# Substitutions in a minibinder against a DUF721 domain-containing protein

The target is a DUF721 domain-containing protein from Weeksellaceae.

Target sequence: MRKKKREFVASELVKTFAQNHQFEDKLFAFEIKDFLQSLPRSGLQGEIERISIREGSLLLKLRSPLLRHELRMRKSQYLGILQEKYGKEKIAELLIF

Starting binder: NEEIEALKRRIRELRESIAELLGAQAEYYQQFIEALRILIKVGASKETIRELVNIYLKILKKNIKVVAKKAEQLAEAIEELAEAIEEAQ

The two are predicted to dock like this:
């Protein structure tokens, strides 16, 4: 393989590695979890079973069915709070399970 | 005792978060090592290898800071739990 071809292939591999955002999304999800659990009267401390974010869709899986229902009833309020903090471009929707 | 149970939940959450972050970092490290092995095998330039290393190190340093903060919070929560248990006796 000519030196120029090898360097192009190597450059493309590095680009592919850099474009894997799974880790950054996981770190962002934990930041969001900390923020939500810090909200007064949210009742979310210890109640978030799973949190993930991908392409602006924030998924919250909650341990308590009662809390899940309550959060769904206030979905627009919580989405608004998240969007004010982080921006609509980073959090476009909230999915509660 | 409500305080003791709240601290136990806090500790469990912190442990689970740390474990998940460390597991994810180990998976990311494996991806980095595979990419690095390929770059070495194909004879990539020093500049290209350095670029890969810098991308990896940026994410590693960020994760280390998050984990370190959670570990500090875990230590504090454990100390508070011990105090709460002593007061309940």
């Amino acid at each position: 393989m000519r030196k120029k071809k090898r360097e192009f292939v190597a450059s493309e591999l590095v680009k592919t590695f850099a474009q894997n955002h799974q880790f950054e999304d996981k770190l962002f999800a934990f930041e969001i979890k900390d923020f939500l659990q810090s909200l007064p009267r949210s009742g979310l401390q210890g109640e978030i079973e799973r949190i993930s974010i991908r392409e602006g869709s924030l998924l919250l899986k909650l341990r308590s069915p009662l809390l899940r229902h309550e959060l769904r009833m206030r979905k627009s309020q919580y989405l608004g709070i998240l969007q004010e903090k982080y921006g609509k471009e980073k959090i476009a929707e909230l999915l509660i399970f | 005792n409500e305080e003791i149970e709240a601290l136990k939940r806090r500790i469990r959450e912190l442990r689970e978060s740390i474990a998940e972050l460390l597991g994810a970092q180990a998976e990311y490290y494996q991806q980095f090592i595979e990419a690095l092995r390929i770059l070495i095998k194909v004879g990539a330039s020093k500049e290209t290898i350095r670029e890969l290393v810098n991308i990896y190190l940026k994410i590693l340093k960020k994760n280390i800071k998050v984990v370190a903060k959670k570990a500090e919070q875990l230590a504090e929560a454990i100390e508070e739990l011990a105090e709460a248990i002593e007061e309940a006796q």

All structures and binding outcomes here are computational predictions, and none has been measured.

## 1. Y28A

Tyr28, on binder helix 1, rests against the target's Phe17 and Phe23. After Y28A, the modelled interface is plausibly less stable, so the starting binder remains the incumbent, the best design so far.

Alanine reaches only Phe23, and the salt bridge from binder Glu20 to target Lys26 is among the other contacts lost. This aromatic patch probably needs a large ring to cover it.

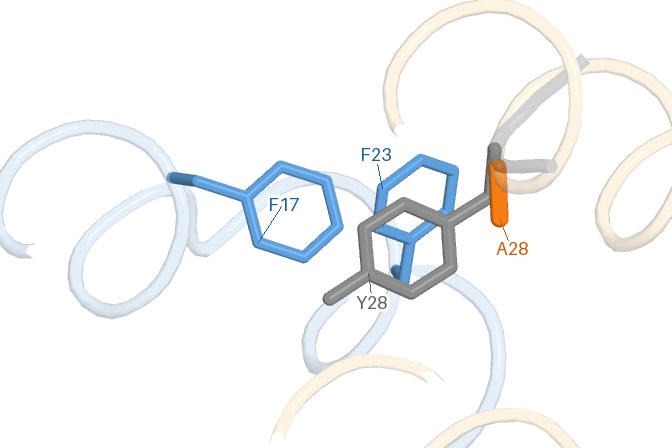
Y28A beside target Phe17 and Phe23, with the old side chain in gray, the new one in orange and target residues in blue. These views use one predicted model apiece and draw its polar contacts as dashes; some don't hold up in repeat predictions, and the text doesn't count them.

## 2. N63L+V66L

On binder helix 2, Asn63 lies against target Leu27, which Val66 only grazes. The double variant is predicted to bind more strongly than the incumbent and replaces it.

Leu63 keeps the Leu27 contact, while Leu66 brushes target Leu27, Phe30 and Asp34. Leucines likely suit this largely nonpolar surface, though neither substitution can be credited alone.

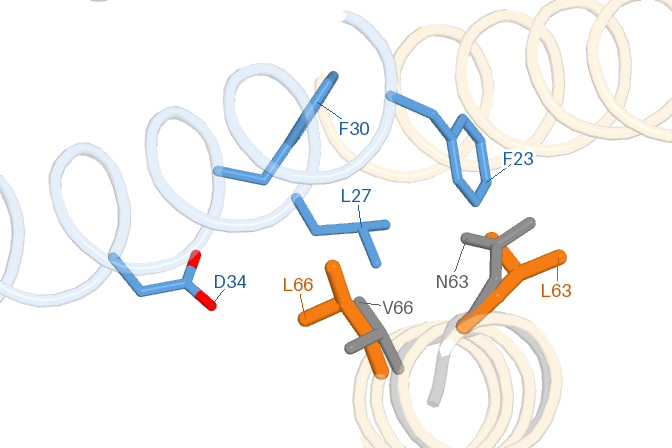
N63L+V66L with target Phe23, Leu27, Phe30 and Asp34.

## 3. A44R

Ala44, in the binder's loop, makes glancing contact with target Glu7 and Ala10. Compared with the incumbent, the A44R binder shows a large loss of predicted affinity and is dropped.

Arginine only skims target Arg6. Binder Leu39 loses target Val14, and binder Ser45 loses its backbone hydrogen bond to Glu7. A bulky cation near another arginine may displace the loop.

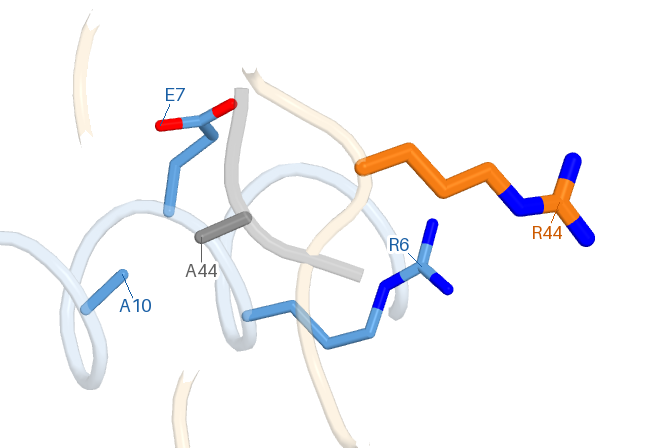
A44R with target Arg6, Glu7 and Ala10.

## 4. Q25G

In the incumbent, Gln25 on helix 1 has no consistent contact with the target. With Q25G in place, predicted binding rises, and the substitution is carried forward.

Gly25 is just within reach of target Phe23, which hardly explains the gain. Removing the side chain may give that ring room to settle.

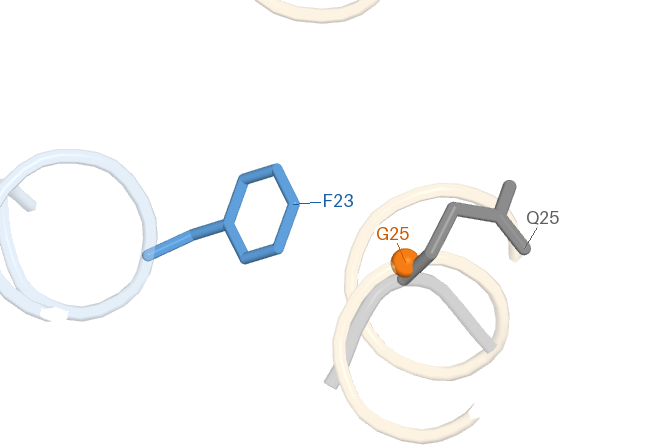
Q25G beside target Phe23.

## 5. K70F

Lys70, on binder helix 2, leans on target Phe30 and forms a salt bridge with Asp34. The modelled interface is plausibly more stable after K70F, which joins the incumbent.

Phe70 sits against both residues. Elsewhere, binder Arg9 gains a salt bridge to target Glu47, and binder Glu13 a hydrogen bond to the backbone of target Gly46. Aromatic packing and these adjustments apparently outweigh the lost charge pair.

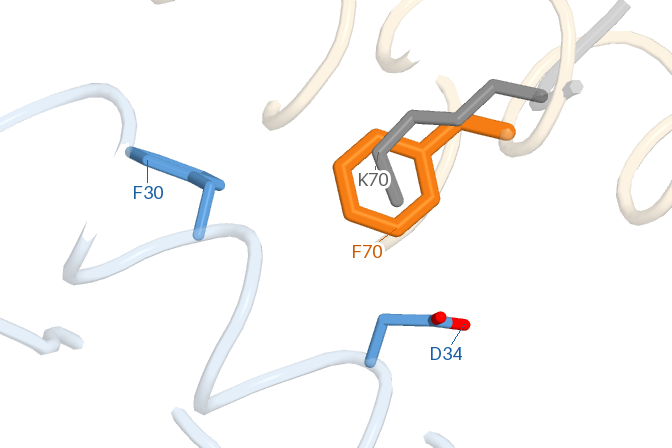
K70F with target Phe30 and Asp34.

## 6. R10D+Q31F

On binder helix 1, Arg10 hydrogen-bonds to target Gln37 and touches Gln45, while Gln31 hydrogen-bonds to target Asn20. This variant is expected to bind less strongly than the incumbent, so neither change is kept.

Asp10 scarcely reaches target Gln45 and Gly46, and Phe31 meets target Phe17 and Asn20 without the hydrogen bond. Binder Glu13 also loses its bonds to target Gln37 and the Glu47 backbone. A disturbed polar network may be responsible, but the substitutions cannot be separated.

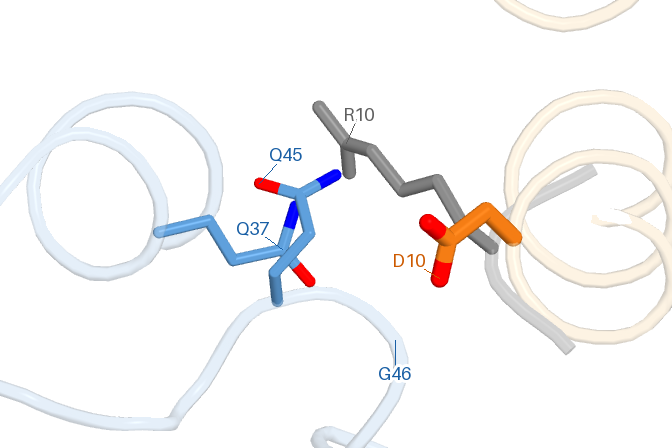
R10D with target Gln37, Gln45 and Gly46.

## 7. L39E

Leu39, late in binder helix 1, contacts target Ala10, Leu13 and Val14. Relative to the incumbent, the L39E binder shows essentially no change in computed affinity, and leucine stays.

Glutamate still touches Ala10 and Leu13. Its methylene groups may supply enough packing while the charge faces solvent.

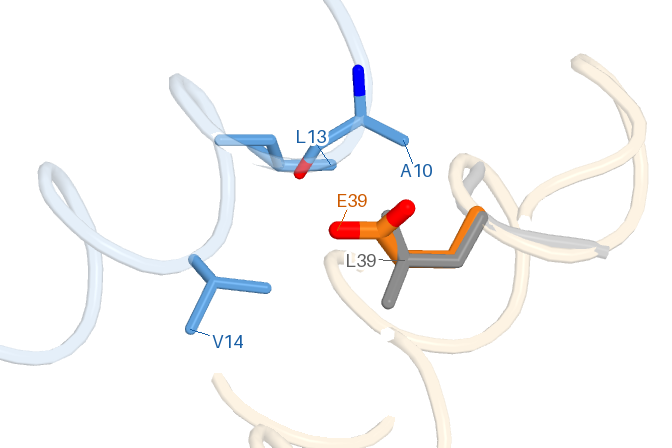
L39E with target Ala10, Leu13 and Val14.

## 8. I38K+T48S

Ile38 on binder helix 1 touches target Leu13, and Thr48 on helix 2 hydrogen-bonds to target Glu7 and contacts Ala10. With I38K+T48S in place, predicted binding stays about level, and the incumbent stands.

Lys38 keeps Leu13, but Ser48 only brushes target Ala10 and Val14. Binder positions 45 and 48 both lose their hydrogen bonds to Glu7, suggesting that these contribute little.

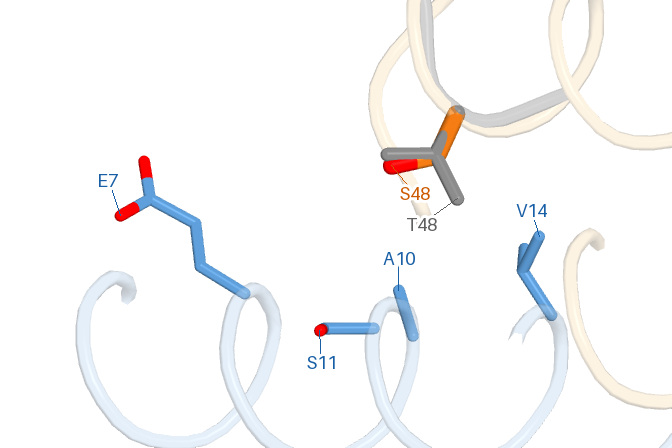
T48S with target Glu7, Ala10, Ser11 and Val14.

## 9. E13Y

Glu13, on binder helix 1, nestles against target Lys33 and Gly46, hydrogen-bonding to Gln37 and the loop backbone at Gly46, Glu47 and Ile48. After E13Y, the modelled interface is plausibly less stable, so glutamate stays.

Tyrosine bonds to Lys33 and Gln37 but gives up the backbone bonds, and binder Arg9 loses its salt bridge. A phenol probably cannot replace a carboxylate as a partner for this loop.

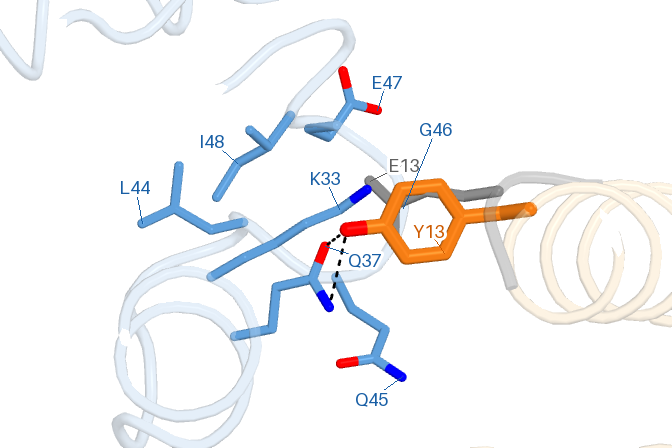
E13Y with target Lys33, Gln37 and the loop from Leu44 to Ile48.

## 10. E13D

This step shortens the same loop-binding glutamate by one methylene. The variant is predicted to bind about as strongly as the incumbent and is not adopted.

Asp13 loses the backbone bonds but forms salt bridges with target Lys33 and Arg63, and binder Glu16 also pairs with Arg63. These likely compensate, an option that neutral tyrosine lacks.

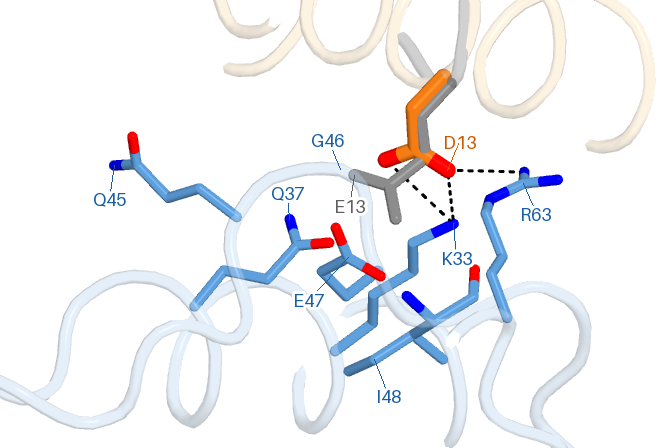
E13D with target Lys33, Gln37, Gln45 to Ile48, and Arg63.

## 11. A35Q+S45N

Ala35 on binder helix 1 touches target Leu13, while Ser45 in the loop makes backbone and side-chain hydrogen bonds with target Glu7. Against the incumbent, this binder shows no real change in predicted affinity and is set aside.

Gln35 contacts target Phe17 instead, and Asn45 keeps the Glu7 bonds while adding packing. Binder Gln31, Ile38 and Tyr56 lose contacts, so gains and losses may cancel.

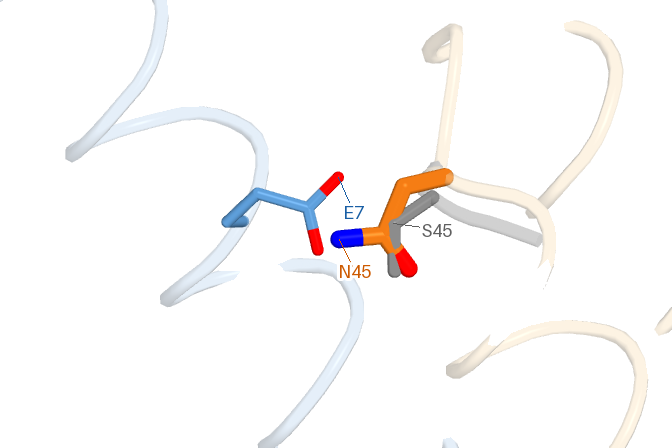
S45N beside target Glu7.

## 12. T48M

Binder Thr48, early in helix 2, bonds to target Glu7 and rests on Ala10. With T48M in place, computed binding holds roughly level, and threonine is retained.

Methionine stretches across target Ala10, Ser11 and Val14, while the Glu7 hydrogen bonds disappear. As in step 8, they seem replaceable.

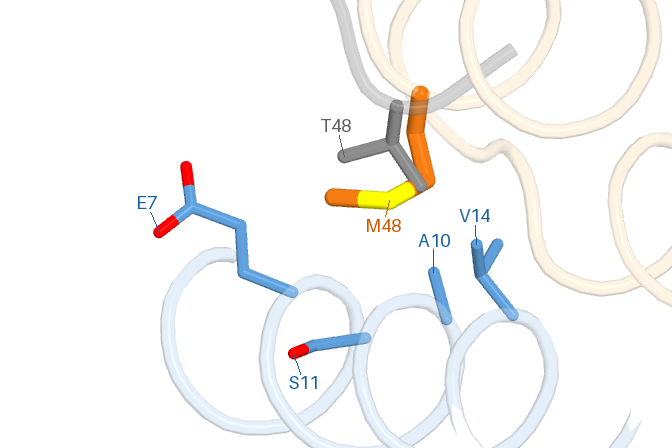
T48M with target Glu7, Ala10, Ser11 and Val14.

## 13. S45K+Q73N

The binder's loop residue Ser45 hydrogen-bonds to target Glu7, and Gln73 on helix 2 to target Asp34. The modelled interface after S45K+Q73N is plausibly as stable as before, leaving the incumbent in place.

Lys45 lies along Glu7 and keeps the backbone bond, and Asn73 still bonds to Asp34. Keeping the same partners probably accounts for the tolerance.

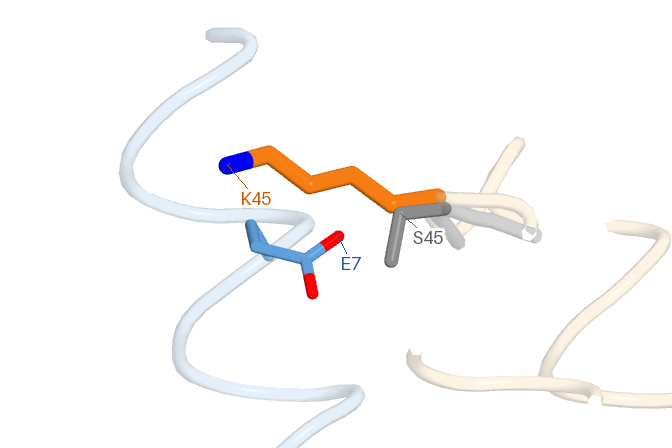
S45K beside target Glu7.

## 14. S17V+Y28D

On binder helix 1, Ser17 touches target Phe30 and hydrogen-bonds to Lys33, while Tyr28 covers target Phe17 and Phe23. The variant is predicted to bind far less strongly than the incumbent and is discarded.

Val17 keeps only Phe30. Asp28 still meets both rings and bonds to target Asn20, but binder Arg9 and Glu13 lose polar contacts. Burying a charge against phenylalanines is likely costly, and step 1 also points to Tyr28, although S17V may share the blame.

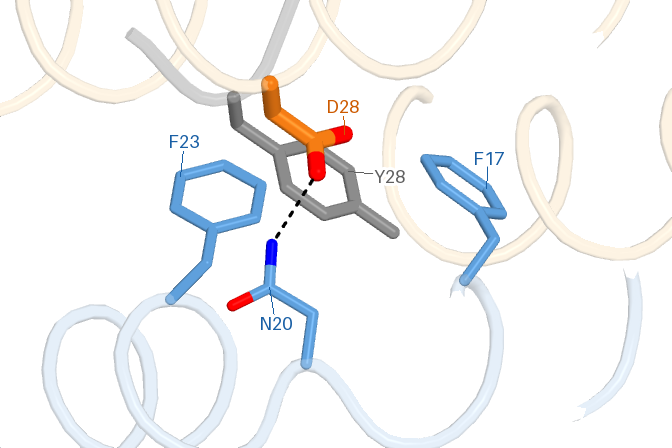
Y28D with target Phe17, Asn20 and Phe23.

## 15. Y56F

Tyr56, on binder helix 2, sits against target Phe17. Compared with the incumbent, the Y56F binder shows about the same expected affinity, so tyrosine stays.

Phenylalanine preserves the contact, suggesting that the hydroxyl adds little.

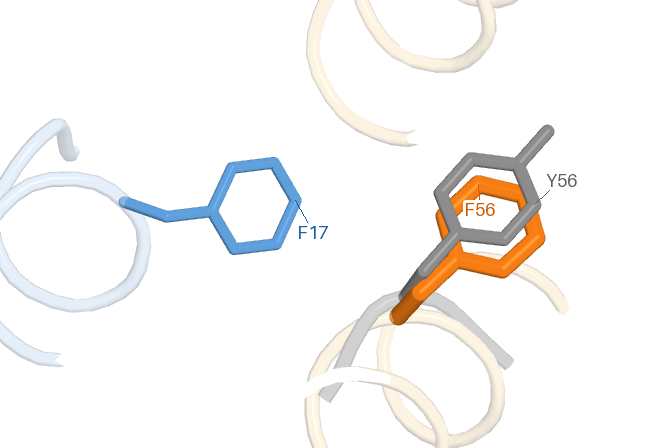
Y56F beside target Phe17.

## 16. E13Y+F70T

Binder Glu13 holds target Gln37 and the backbone from Gly46 to Ile48, while binder Phe70 lies over target Phe30 and Asp34. With E13Y+F70T in place, predicted binding falls sharply, and the incumbent is kept.

Tyr13 still bonds to Gln37 and the Ile48 backbone, and Thr70 touches only Phe30. Binder Arg9 and Glu20 lose their salt bridges. The drop exceeds that for E13Y alone, suggesting that removing the ring at position 70 adds its own cost.

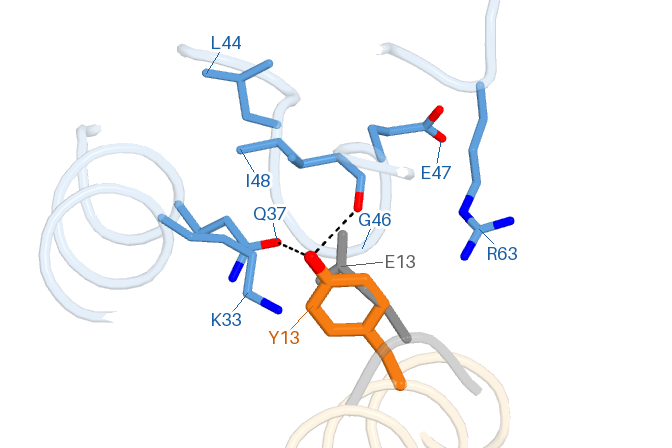
E13Y with target Lys33, Gln37, Leu44, Gly46 to Ile48, and Arg63.

## What this target wants from a binder

The best design in the series carries Q25G+N63L+V66L+K70F. It is predicted to bind far better than the starting binder, with a confidently modelled interface.

Final binder: NEEIEALKRRIRELRESIAELLGAGAEYYQQFIEALRILIKVGASKETIRELVNIYLKILKKLIKLVAKFAEQLAEAIEELAEAIEEAQ

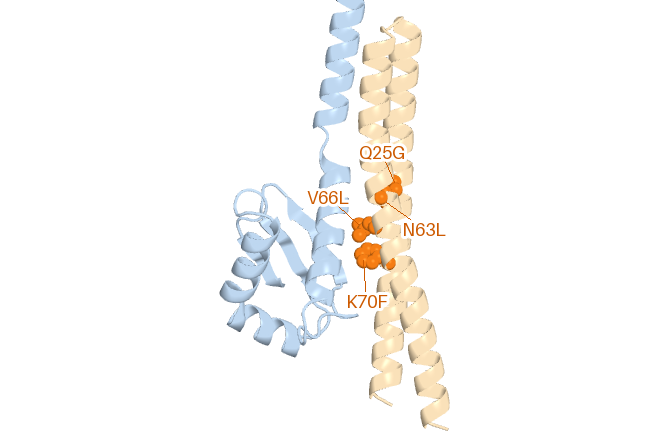
The whole final complex, with the target in pale blue, the binder in pale orange and side chains that differ from the start as orange spheres.

The predictions favor nonpolar cover for the target's Phe17, Phe23, Leu27 and Phe30. On the binder, that means aromatic rings at positions 28 and 70, the leucine pair at 63 and 66, and glycine over glutamine at 25. Near target Lys33, Gln37 and the Gly46 loop, they favor an acidic residue at binder position 13, with Arg9 and Arg10 making polar contacts alongside it.

Binder positions 35, 38, 39, 45, 48, 56 and 73 tolerate the substitutions tried, without a predicted gain. The models argue against alanine at 28, tyrosine at 13 and arginine at 44. Aspartate at 10 or 28 and threonine at 70 also look unfavorable, though that evidence comes only from paired substitutions.